Antibody Fv variants against a DUF4164 family protein

Target, a DUF4164 family protein from Pseudomonadota: MADGNDAQRELNEITGALDVLFTLRVEFATWLEEAQSEERKEELDNVFRHVAAMEEEFQRRREAIAKQLAGG

Starting antibody: VH: QVQLVQSGAEVKKPGSSVKVSCKASGGDPNRGIISWVRQAPGQGLEWMGGIIRPRGKTNYAQKFQGRVTITADESTSTAYMELSSLRSEDTAVYYCARVDDDGFGALAIWGQGTMVTVSS VL: DIQMTQSPSTLSASVGDRVTITCRASRDILRSLAWYQQKPGKAPKLLIYLADSLPSGVPSRFSGSGSGTEFTLTISSLQPDDFATYYCQQYFLFLSFTFGGGTKVEIK

The site is helical. The heavy chain initially meets Asp19 to Glu33 and the patch around Gln59 and Arg62, while the light chain covers Phe22, Arg25 and a stretch from Asp45 to Glu63. Antibody positions are labelled heavy or light and numbered sequentially along each chain; unlabelled residues are the target's. All structures and binding effects here are predictions, not measurements.

1. Heavy N30S and light Y91S replace an asparagine with no stable target contact and a tyrosine that grazes Arg25. The mutant gives a predicted gain and becomes the parent sequence. Neither serine adds a contact, so the interface offers no clear explanation.

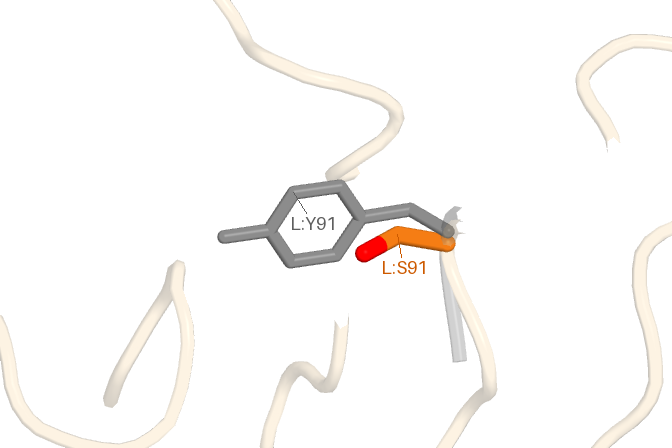
Light Y91S with no target residue in range, in a scheme showing old side chains gray, new ones orange and target residues blue. These views use one predicted model apiece and draw its polar contacts as dashes; the discussion ignores those that don't recur across predictions.

2. Light D28S/L50F/F92L/L95I alters, in order, a salt bridge to Arg49, packing on Glu56 and Gln59, packing on Phe48, Arg49 and Ala52, and a glancing contact with Thr30. The predicted loss is large. No reliable pose emerges, and the changes cannot be judged separately.

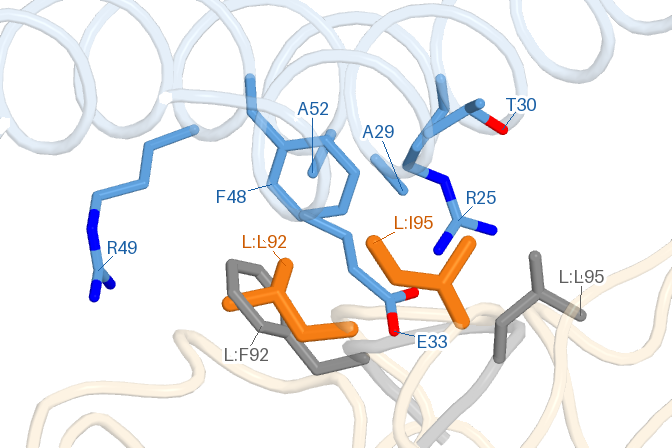
Light F92L/L95I near Arg25, Thr30 and Phe48.

3. Heavy N59D/F104A replaces an asparagine resting against Glu33 and a ring lying on Leu18, Glu55 and Gln59. A predicted loss follows. Heavy Asp59 puts negative charge beside Glu33, and heavy Ala104 only brushes Gln59. Repulsion may contribute, as may the lost packing.

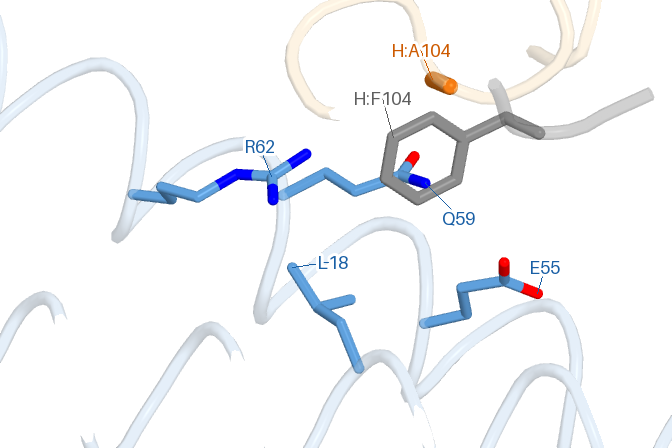
Heavy F104A near Leu18, Glu55 and Gln59.

4. Heavy F104R with light L30F/L95Y changes that same ring, a leucine against Ala52, Ala53 and Glu56, and the leucine near Thr30. The result is a large predicted loss. Crowding by the larger light-chain residues is conceivable, but there is no trustworthy pose to inspect.

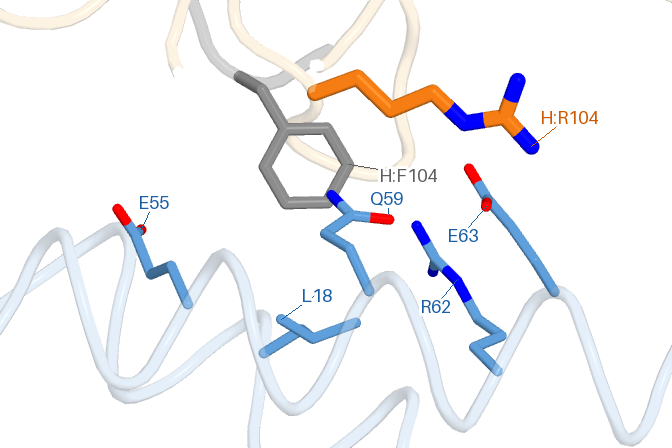
Heavy F104R near Glu55, Gln59 and Arg62.

5. Heavy K57R/F104P accompanies light R31E/F94Y. The heavy lysine touches Thr30 and pairs with Glu34, and the heavy ring lies on Leu18, Glu55 and Gln59. The light arginine pairs with Glu56 but sits near positive Arg60, and the light phenylalanine covers Phe22, Arg25 and Val26. This mutant earns a predicted gain and is carried forward.

Light Tyr94 keeps the packing and adds hydrogen bonds to Arg25 and Glu55, plausibly suiting a spot that is both oily and charged. Heavy Arg57 bonds to Glu27 and Thr30, while heavy Pro104 skims Gln59 and Arg62. Light Glu31 trades the repulsion from Arg60 for one from Glu56. No single change can take the credit.

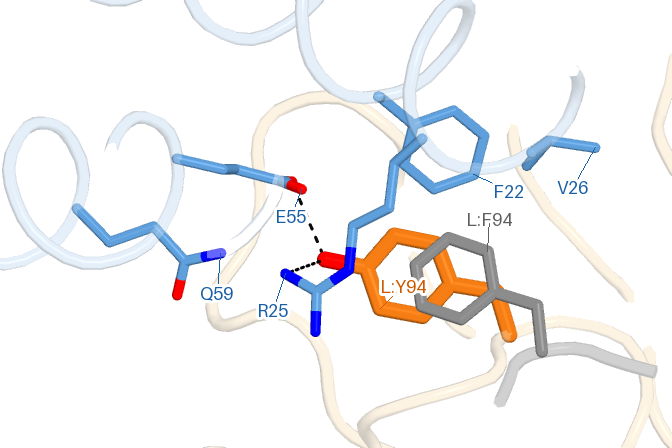
Light F94Y among Phe22, Arg25, Val26 and Glu55.

6. Heavy R55L and light F92L replace an arginine paired with Glu27 and a ring against Phe48. Predicted binding is essentially unchanged, and the parent sequence stays. Light Leu92 preserves the Phe48 contact and a backbone hydrogen bond to Arg25. Heavy Leu55 makes no lasting contact, suggesting that its predecessor's salt bridge is dispensable.

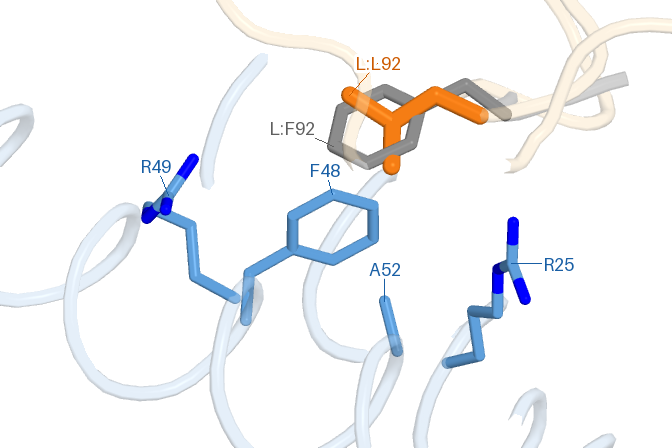
Light F92L beside Arg25 and Phe48.

7. Light Y94F/S96P removes the hydroxyl bonded to Arg25 and Glu55, along with a serine grazing Glu33. A large predicted loss results. Light Phe94 still covers Phe22, Arg25 and Val26, but both hydrogen bonds vanish, as does one from light Ser32 to Arg25. This polar network probably matters, although the proline could also distort the loop.

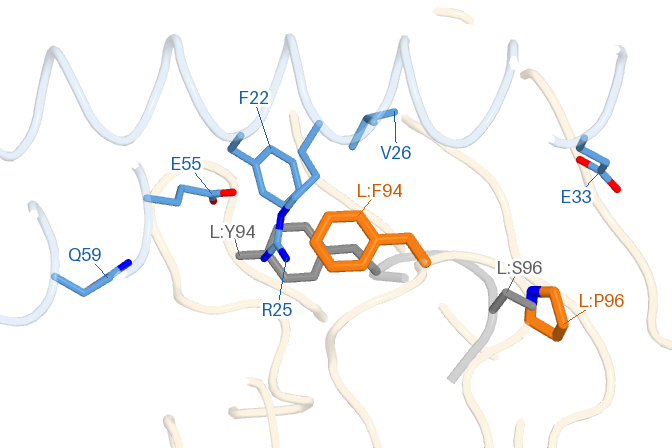
Light Y94F/S96P near Arg25, Glu33 and Glu55.

8. Heavy R57V/G103E changes the arginine bonded to Glu27 and Thr30 and a glycine whose backbone bonds to Arg62. The mutant shows a predicted loss. Neither replacement holds a target contact. Valine probably lacks the reach and polarity needed, and the loop may depend on glycine's flexibility.

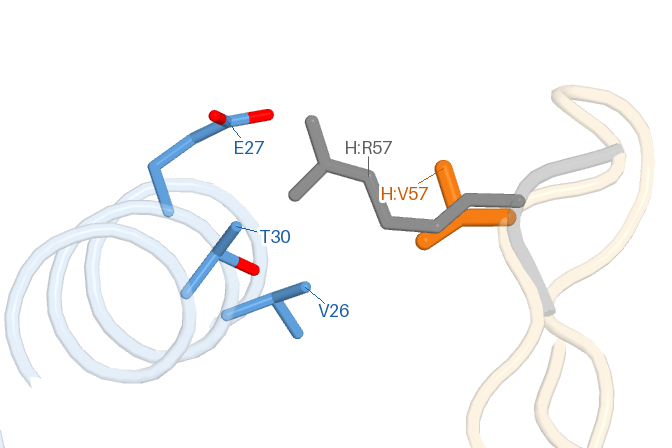
Heavy R57V near Val26, Glu27 and Thr30.

9. Heavy R31G comes with light I29V/L50V/F92E. The old residues respectively pair with Asp19, brush Glu56, lie across Glu56, Gln59 and Arg60, and meet Phe48 and Arg25. The predicted loss is severe. With no dependable pose, weakening several contacts at once is only a plausible explanation.

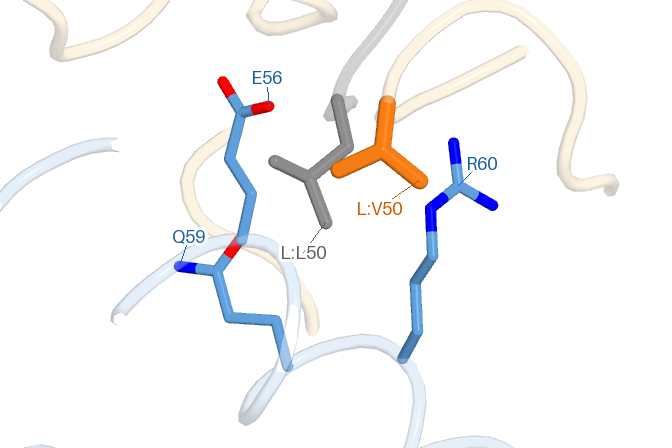
Light L50V beside Glu56, Gln59 and Arg60.

10. Heavy P29S/P104L with light E31K/F92L changes a proline without stable contacts, the proline skimming Gln59 and Arg62, the glutamate beside Glu56 and the ring on Phe48. This gives a large predicted loss. Heavy Leu104 adds packing on Glu55 and Gln59, but heavy Asp102 loses its backbone bond to Arg62, and light Lys31 brings positive charge near Arg60. Altered loop shape or repulsion may be responsible; light Leu92 is tolerated in mutant 6.

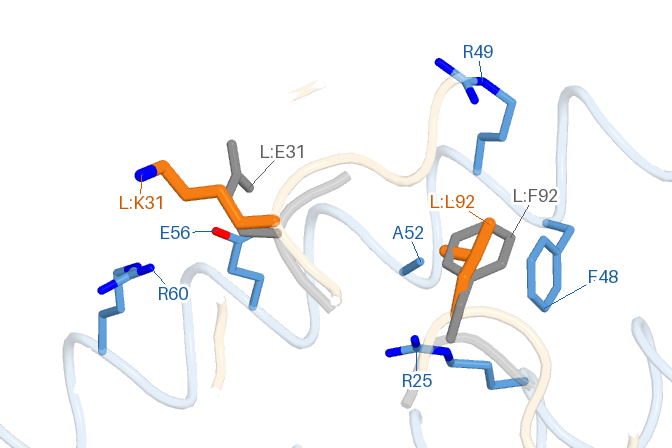
Light E31K/F92L near Arg25, Phe48, Glu56 and Arg60.

11. Heavy D101I and light Y94D replace an aspartate on Phe22, close to like-charged Asp19, and the tyrosine linking Arg25 and Glu55. Again the predicted loss is large. Heavy Ile101 sheds the repulsion and packs against Asp19 and Phe22, but light Asp94 merely grazes Ala29 and Phe48. Losing both ring and hydroxyl is the likelier cause.

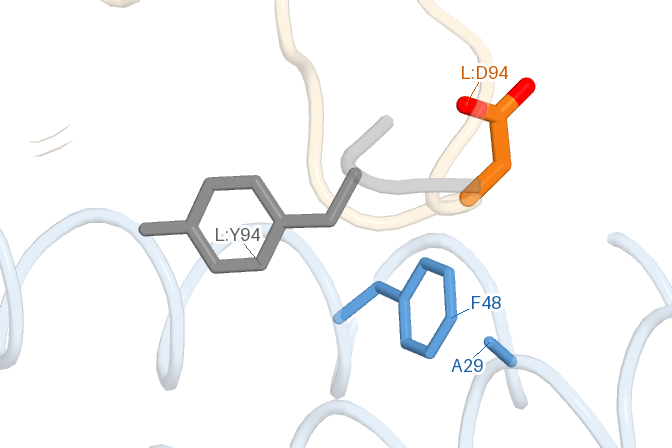
Light Y94D near Ala29 and Phe48, with the old antibody laid onto the new pose.

12. Heavy R55L with light F92L/L93S changes the arginine paired with Glu27 and two neighbours against Phe48. A predicted gain makes this the parent sequence. Both light residues still touch Phe48, heavy Arg31 and heavy Ile52 gain packing on Phe22, and heavy Arg57 switches from Glu27 to Glu33. Only light L93S separates this from mutant 6, so the smaller side chain appears to help, perhaps by letting the loops settle differently.

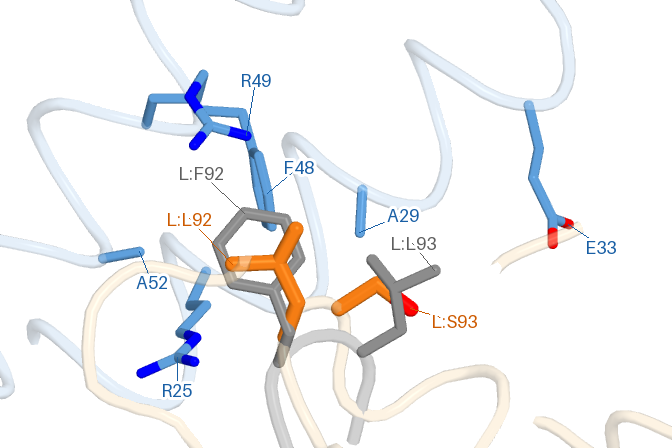
Light F92L/L93S near Arg25 and Phe48.

13. Heavy R31Y and light L92V replace an arginine that pairs with Asp19 and touches Phe22, and the leucine on Phe48. The outcome is a steep predicted loss. Heavy Tyr31 keeps Phe22 but exchanges the salt bridge for a bond to the Asp19 backbone, while light Val92 retains its contacts. The missing charge or valine's branched shape could be responsible.

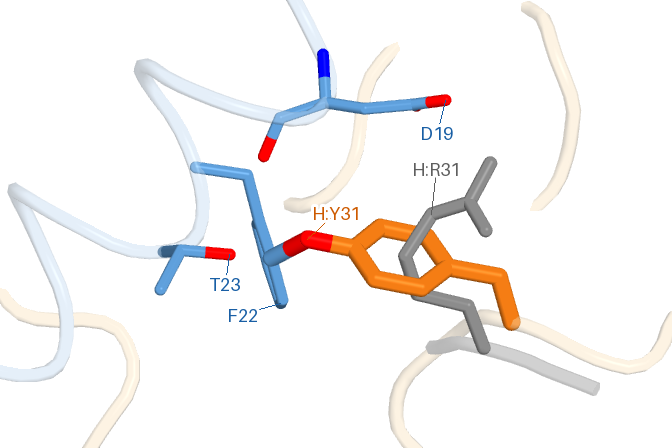
Heavy R31Y beside Asp19, Phe22 and Thr23.

14. Heavy T58I/V99T changes two residues without persistent target contacts. The pair yields a predicted gain and is kept. Neither new residue engages the target, but heavy Pro54 now rests on Phe22, which suggests an indirect effect on loop position.

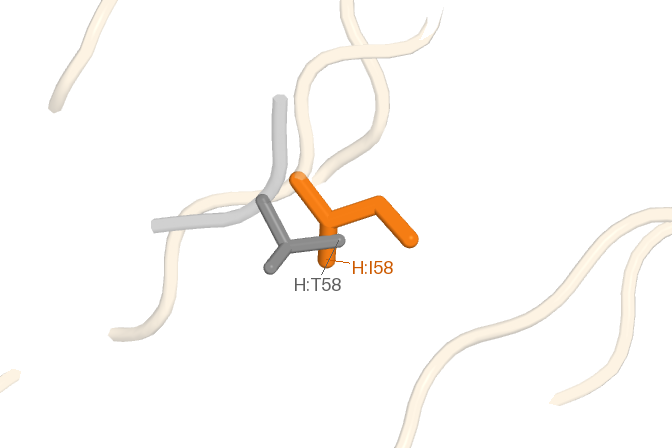
Heavy T58I, with no target residue close enough to draw.

15. Light L30Y/L95Y replaces one leucine against Ala52, Ala53 and Glu56 and another against Ala29 and Glu33. A large predicted loss follows. The tyrosines hydrogen-bond to Arg49 and Thr30 respectively, but heavy-chain packing on Asp19, Phe22 and Thr30 diminishes. The rings may be too bulky for these alanine-lined surfaces, consistent with mutant 4.

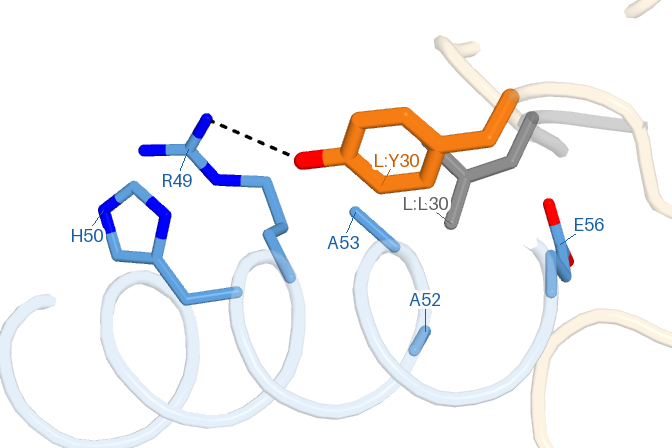
Light L30Y near Arg49, Ala52, Ala53 and Glu56.

16. Heavy D101S and light R27K replace an aspartate grazing Arg62 and an arginine paired with Asp45. Predicted binding holds about level, so the parent sequence stands. Heavy Ser101 gains a backbone bond to Arg62, while the salt bridges from light 27 to Asp45 and heavy Arg31 to Asp19 disappear. These effects may cancel, or each may be small.

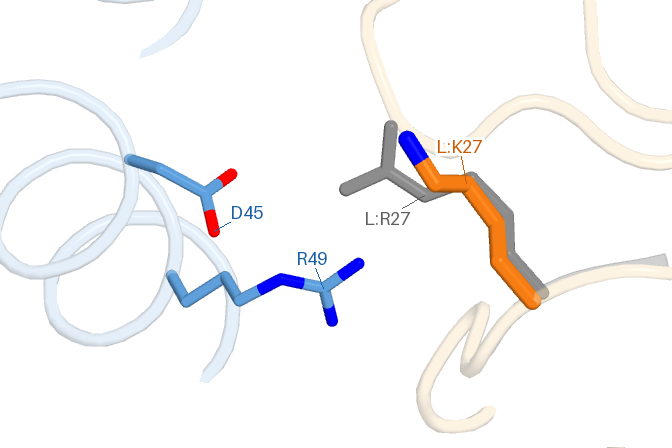
Light R27K near Asp45 and Arg49.

Mutant 14 is the best overall, with a confidently modelled interface and a large predicted gain over the start. It carries heavy N30S/R55L/K57R/T58I/V99T/F104P and light R31E/Y91S/F92L/L93S/F94Y.

Final antibody: VH: QVQLVQSGAEVKKPGSSVKVSCKASGGDPSRGIISWVRQAPGQGLEWMGGIIRPLGRINYAQKFQGRVTITADESTSTAYMELSSLRSEDTAVYYCARTDDDGPGALAIWGQGTMVTVSS VL: DIQMTQSPSTLSASVGDRVTITCRASRDILESLAWYQQKPGKAPKLLIYLADSLPSGVPSRFSGSGSGTEFTLTISSLQPDDFATYYCQQSLSYLSFTFGGGTKVEIK

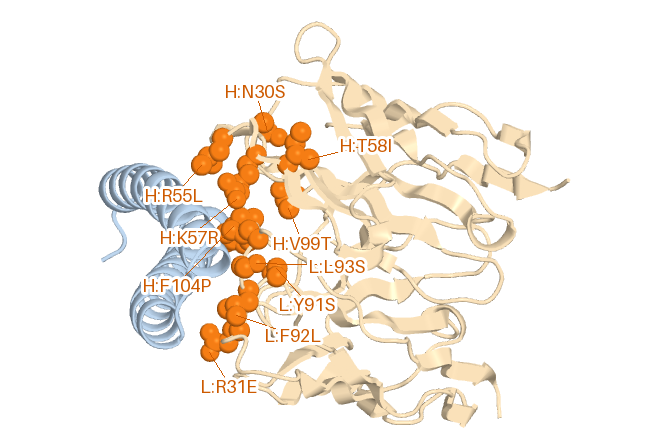
The final complex, with the target pale blue, the antibody pale orange and changed side chains as orange spheres.

The predictions favor nonpolar cover for Phe22 and Val26, supplied by heavy Ile33, Ile52, Pro54, Leu55 and Pro104, together with a tyrosine at light 94 that also bonds to Arg25 and Glu55. They favor leucines at light 30, 50 and 95, against the surfaces around Ala52, Gln59 and Ala29. Phe48 accepts leucine or phenylalanine at light 92, and serine is preferred at light 93 in the background tested.

Around this core, the favored design places heavy Arg31 at Asp19, heavy Arg57 at Thr30, light Asp28 at Arg49, and light Glu31 and light Asp52 at Arg60, though not every salt bridge appears necessary. The models argue against removing light Tyr94, putting aromatic rings at light 30 and 95, or placing acid beside Glu33 or extra positive charge beside Arg60. Because the changes come in groups, most of these single-position preferences remain inferences.